Designing a minibinder for a CopG family protein

The binder covers a largely helical surface of a ribbon-helix-helix CopG family protein from Phyllobacteriaceae, where small glycine and alanine residues lie among aromatic and polar side chains. The 83-residue minibinder meets it with its second and third helices.

Target sequence: MANEMSEKKRHHTERFRGRLVERWTNAKSGYVGFLTGQGYSSVEIEKIMADGTSAPTVRGLWRRWGLPLSELRGDRRNPVTIQLTYSQRAKLVRLAEKRGLTRQEYLRRIAVCAIADDMYEAVTDGEFDE

Starting binder: MTLEEILEYVNKLEKRAKEALEKGKLSEKSYRAQKISYYIFKKLAIQSIKSGLEEEEAEDFKFIADEMEEALEQRIEEFREAQ

In silico complex, binder last:
Amino acid sequence: MANEMSEKKRHHTERFRGRLVERWTNAKSGYVGFLTGQGYSSVEIEKIMADGTSAPTVRGLWRRWGLPLSELRGDRRNPVTIQLTYSQRAKLVRLAEKRGLTRQEYLRRIAVCAIADDMYEAVTDGEFDE
Amino acid sequence: MTLEEILEYVNKLEKRAKEALEKGKLSEKSYRAQKISYYIFKKLAIQSIKSGLEEEEAEDFKFIADEMEEALEQRIEEFREAQ
């Protein structure tokens, strides 16, 4: 009969996920820390834990651990500022409007994609090689 | 395994992650993410030892350490496939 979850897997699920919170152990907090390292947001961790652990509680743990919140939550507190000429800004507005985007979202999408695959050389094509 | 032995295992896992980064088998982003897990794990495991809870919590920490190892292996494989 292959329909029974292993006792080990069920014990795991009951201990950290899908259980009512009885006690915050160091190991339970460690599991939240593991999920944080895997890139889950505090809201996603709340859903994974499914035991009354709230996203604000997860963020409180992050603060207590001294983690760089801007890297964990997405960067609303430490923007990267770039300067463009007036003509470049005007063109950016038109290109973003053409796609139904704000200027910020247009740039964010391009930057995120270019950063993810290190597209500097491909995008700049030697333009700044001085 | 004792919690102290599990801590040593995680120290070795962190060394493996760093070596993978240096050999170009793991991205910088993935390495930094894994380091967050290792940092938090060691902080909390040491706290359990100092509080006299190491026997009570060792099995749960062992589970987490195994998950961290599987995650590192997964990130290395994903990086290799993306090359």

All structures and binding outcomes here are computed, not measured, and may be mistaken. Each design is made from and compared with the working design, the best so far.

1. What does F61R do to the binder's third helix, where Phe61 rests against target Asn26 and Ala27? The calculation strongly disfavors it. No reliable bound arrangement emerges, perhaps because a charged side chain suits this close-packed spot poorly.

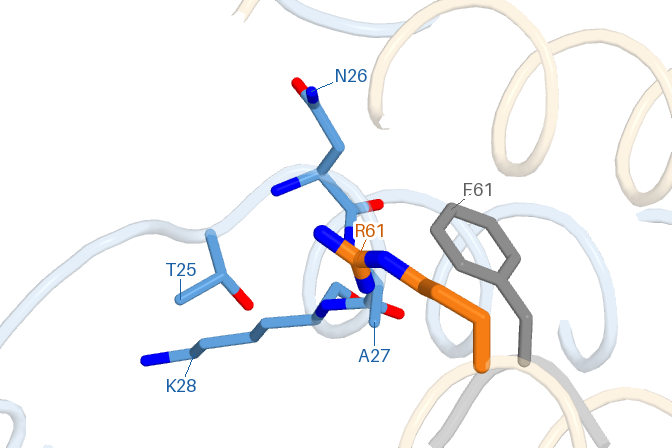
F61R overlaid on the earlier pose near target Asn26 and Ala27, with the old side chain gray, the new one orange and target residues blue. These views use one predicted model apiece and draw its polar contacts as dashes; a bond that most other predictions lack is treated as absent in the text.

2. Binder Asp60 forms a salt bridge with target Arg15 and touches Phe16 and Ala27, so what follows from lengthening it with D60E? The design is predicted to bind more weakly. Glu60 keeps only Ala27, and the binder shifts, losing a hydrogen bond to target Gln38. Keeping the charge is apparently not enough.

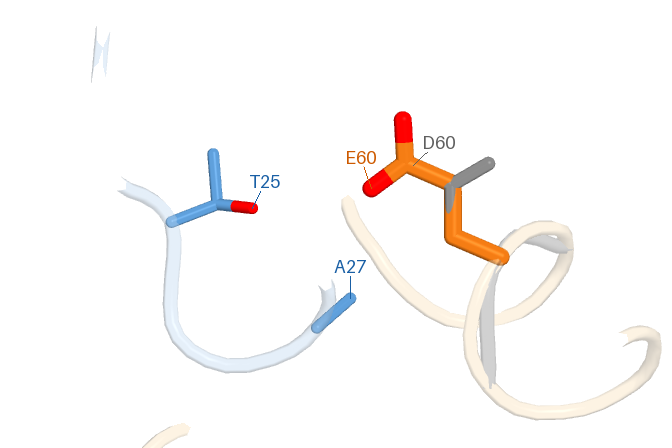
D60E near target Thr25 and Ala27, with the old binder overlaid on the new pose.

3. How do A33S and I64V fare, when Ala33 grazes target Gly37 and Ile64 covers target Ala27, Gly30 and Tyr31? Predicted binding is about the same, and neither is kept. Ser33 hydrogen-bonds to the Gly37 backbone while Val64 loses Ala27, so gains and losses may cancel.

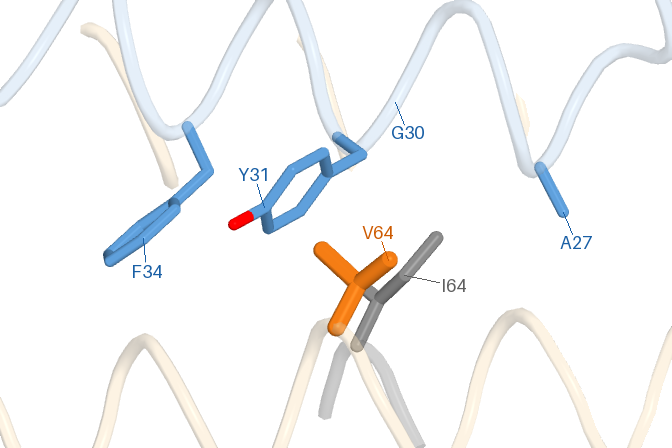
I64V beside target Ala27, Gly30, Tyr31 and Phe34.

4. What if I64Y puts an aromatic ring over the same target Ala27, Gly30 and Tyr31? This is a far poorer predicted binder, and its position on the target is uncertain. Tyrosine probably needs more room than a site that accepts isoleucine or valine provides.

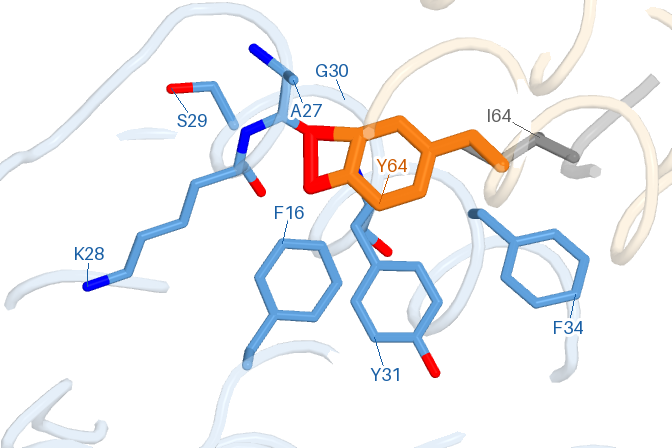
I64Y among target Phe16, Ala27, Gly30 and Tyr31.

5. What comes of S37A with F61L, replacing a serine hydrogen-bonded to target Phe34's backbone and the ring against target Asn26 and Ala27? The pair is predicted to bind much more weakly. No dependable complex is modelled, and either the missing hydroxyl or the missing ring could be responsible.

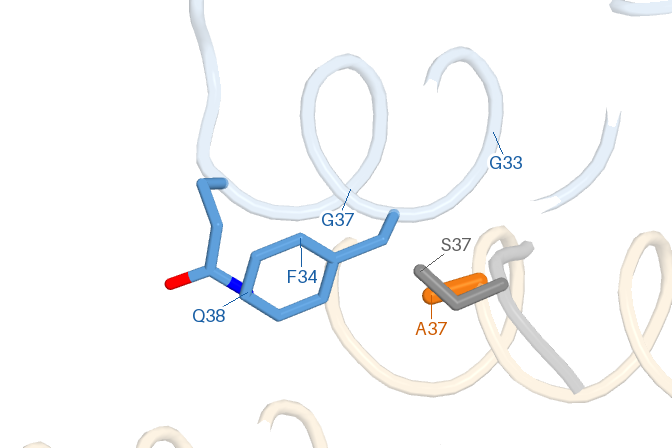
S37A beside target Gly33, Phe34, Gly37 and Gln38.

6. How does D60E fare alongside F63K, given that Asp60 pairs with target Arg15 and Phe63 lies against target His12 and Phe16? The combination is disfavored by the calculation. Glu60 only brushes target Ala27, and Lys63 finds no lasting partner. Since D60E alone is also disfavored, lysine's share is unclear.

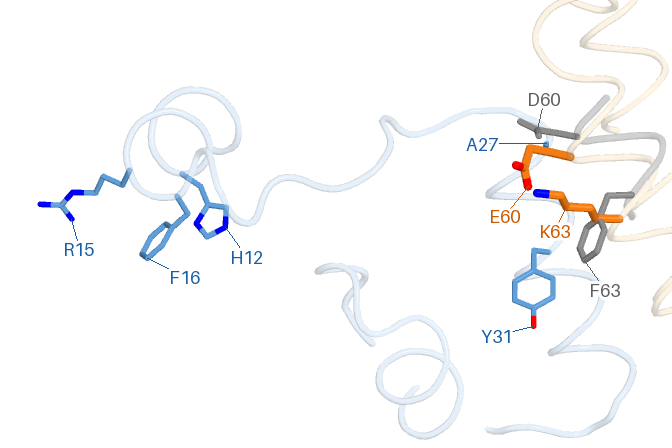
D60E and F63K near target His12, Arg15, Phe16 and Ala27.

7. Does it matter if E56S removes the binder's salt bridge to target Arg23? Predicted binding hardly changes, and the working design keeps Glu56. Ser56 makes no lasting contact, suggesting that the bridge adds little, as is common when water competes for charges.

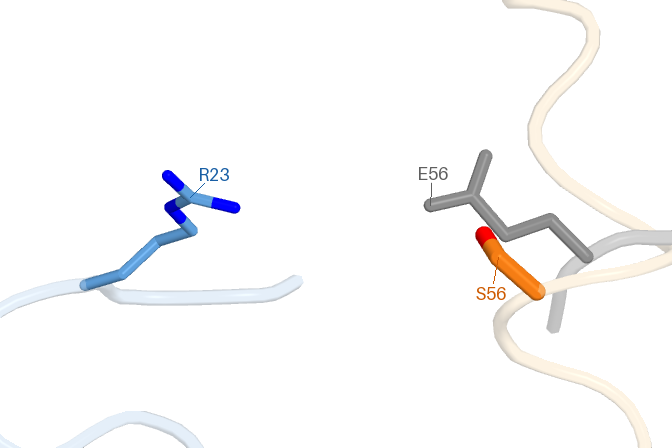
E56S near target Arg23.

8. What happens when E67L makes a third-helix glutamate lying against target Phe34 nonpolar? The result is predicted to bind more tightly and becomes the working design. Binder Leu67 reaches target His12 and Tyr31 as well as Phe34. These rings probably suit a hydrocarbon neighbor better than a carboxylate, which is costly to shield from water.

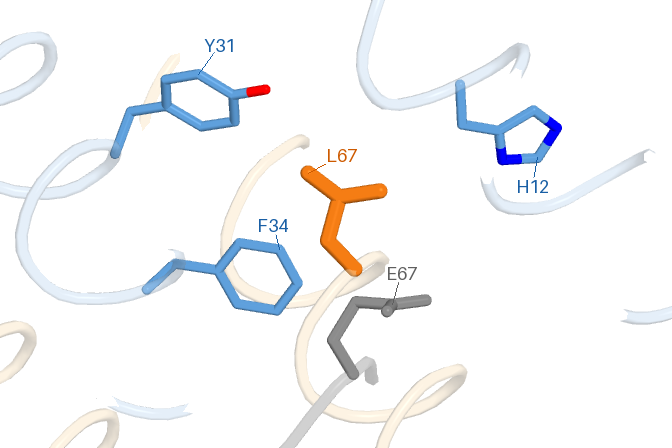
E67L with target His12, Tyr31 and Phe34.

9. Binder Tyr39 touches target Leu67 and hydrogen-bonds to target Trp65's backbone, while binder Glu70 has no regular partner, so what do Y39I and E70D do? The prediction is essentially unchanged, and the pair is set aside. Neither new residue engages the target, so the tyrosine's contacts seem dispensable.

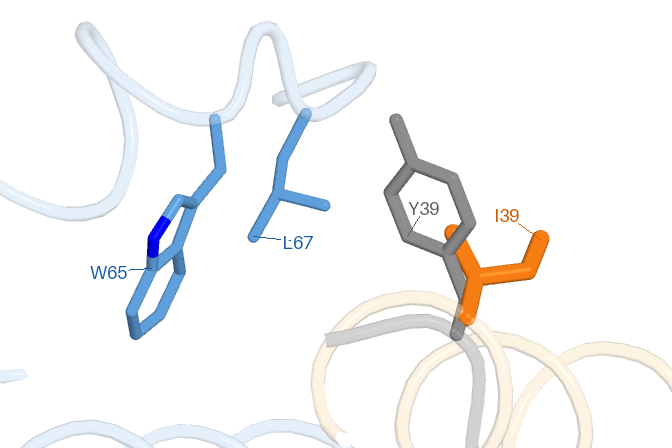
Y39I near target Trp65 and Leu67.

10. What of I36V with F61E, where Ile36 meets target Leu67 and Leu72, and Phe61 meets target Asn26 and Ala27? The design is heavily disfavored by the calculation and has no trustworthy placement. F61R makes the loss of Phe61 the likelier cause, although I36V is not tested alone.

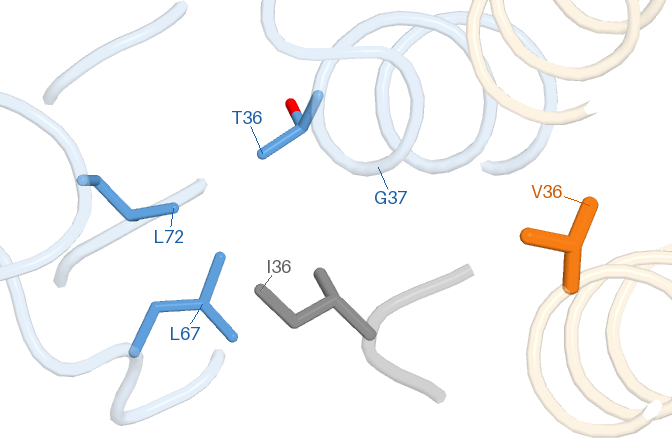
I36V overlaid on the earlier pose near target Thr36, Gly37, Leu67 and Leu72.

11. How do those same contacts respond to I36T and F61P? Binding is predicted to be much weaker. Binder Thr36 touches target Gly37 and Leu72, Pro61 meets target Trp24, and hydrogen bonds to target Asn26 disappear. Proline may distort the helix besides removing the ring, but threonine could contribute too.

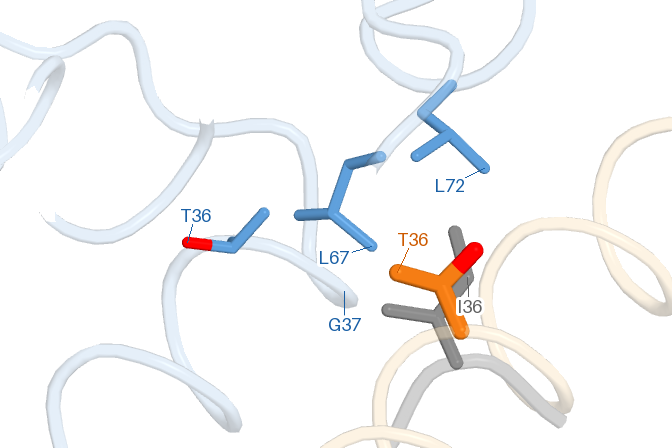
I36T beside target Thr36, Gly37, Leu67 and Leu72.

12. What do D60Q and F63Q bring, when Asp60 touches target Phe16 and Ala27 and here pairs with Arg19, and Phe63 meets target His12 and Phe16? Predicted binding stays about level, so neither is adopted. Both glutamines touch Phe16, and Gln60 also reaches target Leu20 and Ala27. This packing may offset the lost salt bridge.

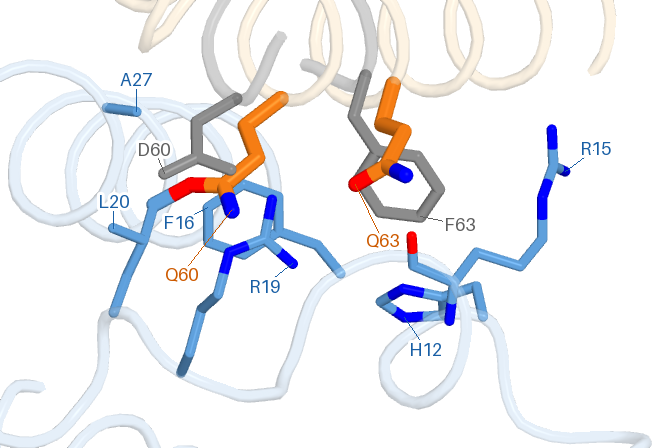
D60Q and F63Q near target His12, Phe16, Arg19, Leu20 and Ala27.

13. In the binder's second helix, Ile40 lies against target Gly33, Trp65 and Leu67, while Ser51 has no steady partner, so how do I40V and S51E fare? They give a better predicted binder, and both are carried forward. Val40 keeps the same neighbors, and Glu51 hydrogen-bonds to target Asn26 as binder Gln47 stops doing so. Either the new bond or an easier fit for valine could explain the gain.

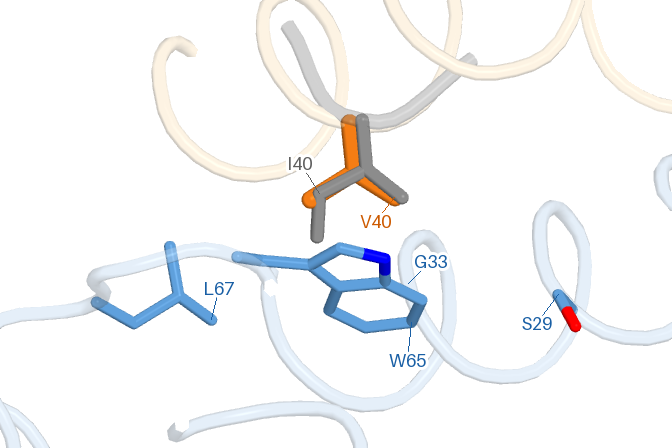
I40V with target Ser29, Gly33, Trp65 and Leu67.

14. What if A33L enlarges the alanine that just reaches target Gly37? The calculation shows no real preference, and alanine stays. Leu33 settles against target Gly37 and Gly39, but binder Arg32 loses its salt bridge to target Glu71, possibly an even trade.

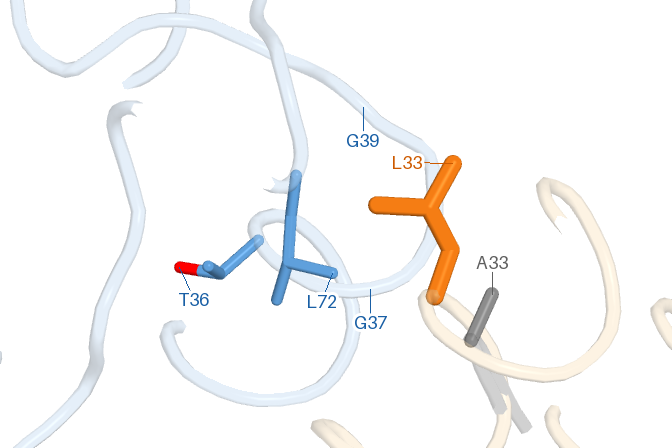
A33L near target Thr36, Gly37, Gly39 and Leu72.

15. How does R32K affect the design, given that salt bridge to target Glu71? It is predicted to bind about as tightly, and arginine is retained. Lys32 scarcely reaches Glu71, so this bridge also appears to contribute little.

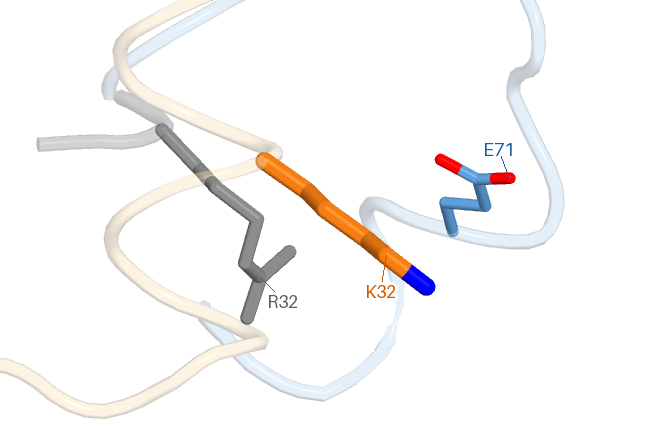
R32K near target Glu71.

16. Binder Ser48 and Glu51 both hydrogen-bond to target Asn26, so what follows from S48Y with E51Y? A far poorer predicted binder results. Tyr48 merely leans on Asn26, Tyr51 has no stable contact, and binder Glu57 loses its bonds to the backbone of target Asn26 and Ala27. One or both rings probably crowd this polar network.

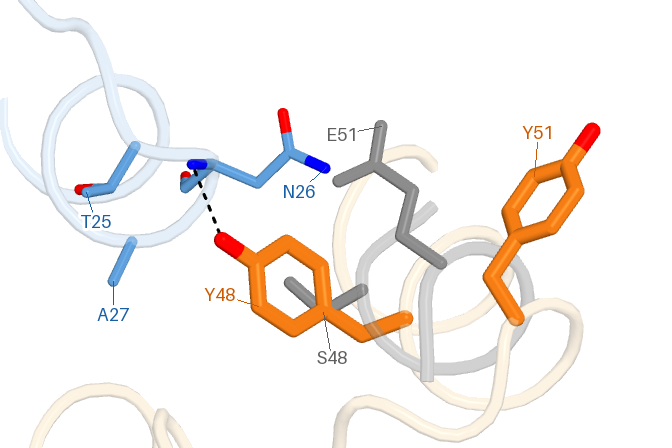
S48Y and E51Y near target Thr25, Asn26 and Ala27, with the old binder overlaid on the new pose.

17. What happens when D60I places a branched hydrocarbon where aspartate meets target Arg15, Phe16 and Ala27? The design is predicted to bind more weakly. Ile60 touches target Arg19 and Ala27 but misses Phe16, as Glu60 does. The tolerated Gln60 keeps Phe16, so that contact may matter more than charge.

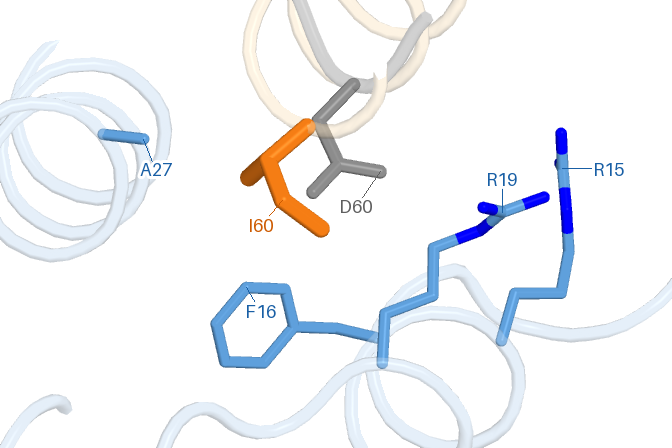
D60I with target Arg15, Phe16, Arg19 and Ala27.

18. What does L44F do where the binder's leucine rests on target Ser29 and Trp65? It is favored by the calculation and joins the working design. Phe44 keeps both partners and adds target Asn26, although binder Tyr39 and Lys43 let go of Trp65. The broader ring plausibly covers this patch more fully.

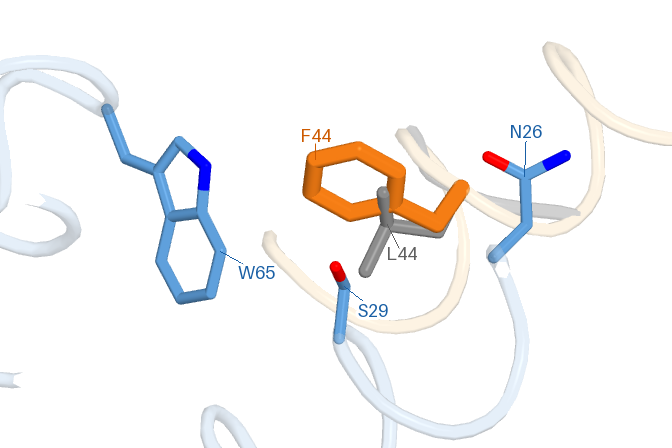
L44F near target Asn26, Ser29 and Trp65, with the old binder overlaid on the new pose.

The best design overall carries I40V, L44F, S51E and E67L. It is a far better predicted binder than the start, with a confidently modelled interface.

Final binder: MTLEEILEYVNKLEKRAKEALEKGKLSEKSYRAQKISYYVFKKFAIQSIKEGLEEEEAEDFKFIADLMEEALEQRIEEFREAQ

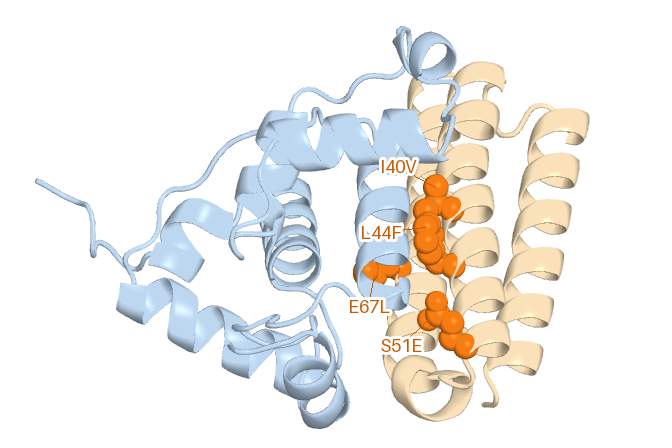
The final complex, with the target pale blue, the binder pale orange and side chains that differ from the start as orange spheres.

The predictions favor a binder with closely fitted nonpolar side chains: Phe61 against target Asn26 and Ala27, isoleucine or valine at 64 over target Gly30, leucine at 67 against target Tyr31 and Phe34, and Val40 and Phe44 by target Trp65. They also favor hydrogen-bonding residues at binder positions 48, 51 and 57 around target Asn26, and a residue at 60, such as aspartate, that stays against target Phe16. Salt bridges from binder positions 32 and 56 appear optional. The calculations argue against replacing Phe61, using glutamate or isoleucine at 60, and putting tyrosine at 64 or at 48 and 51 together.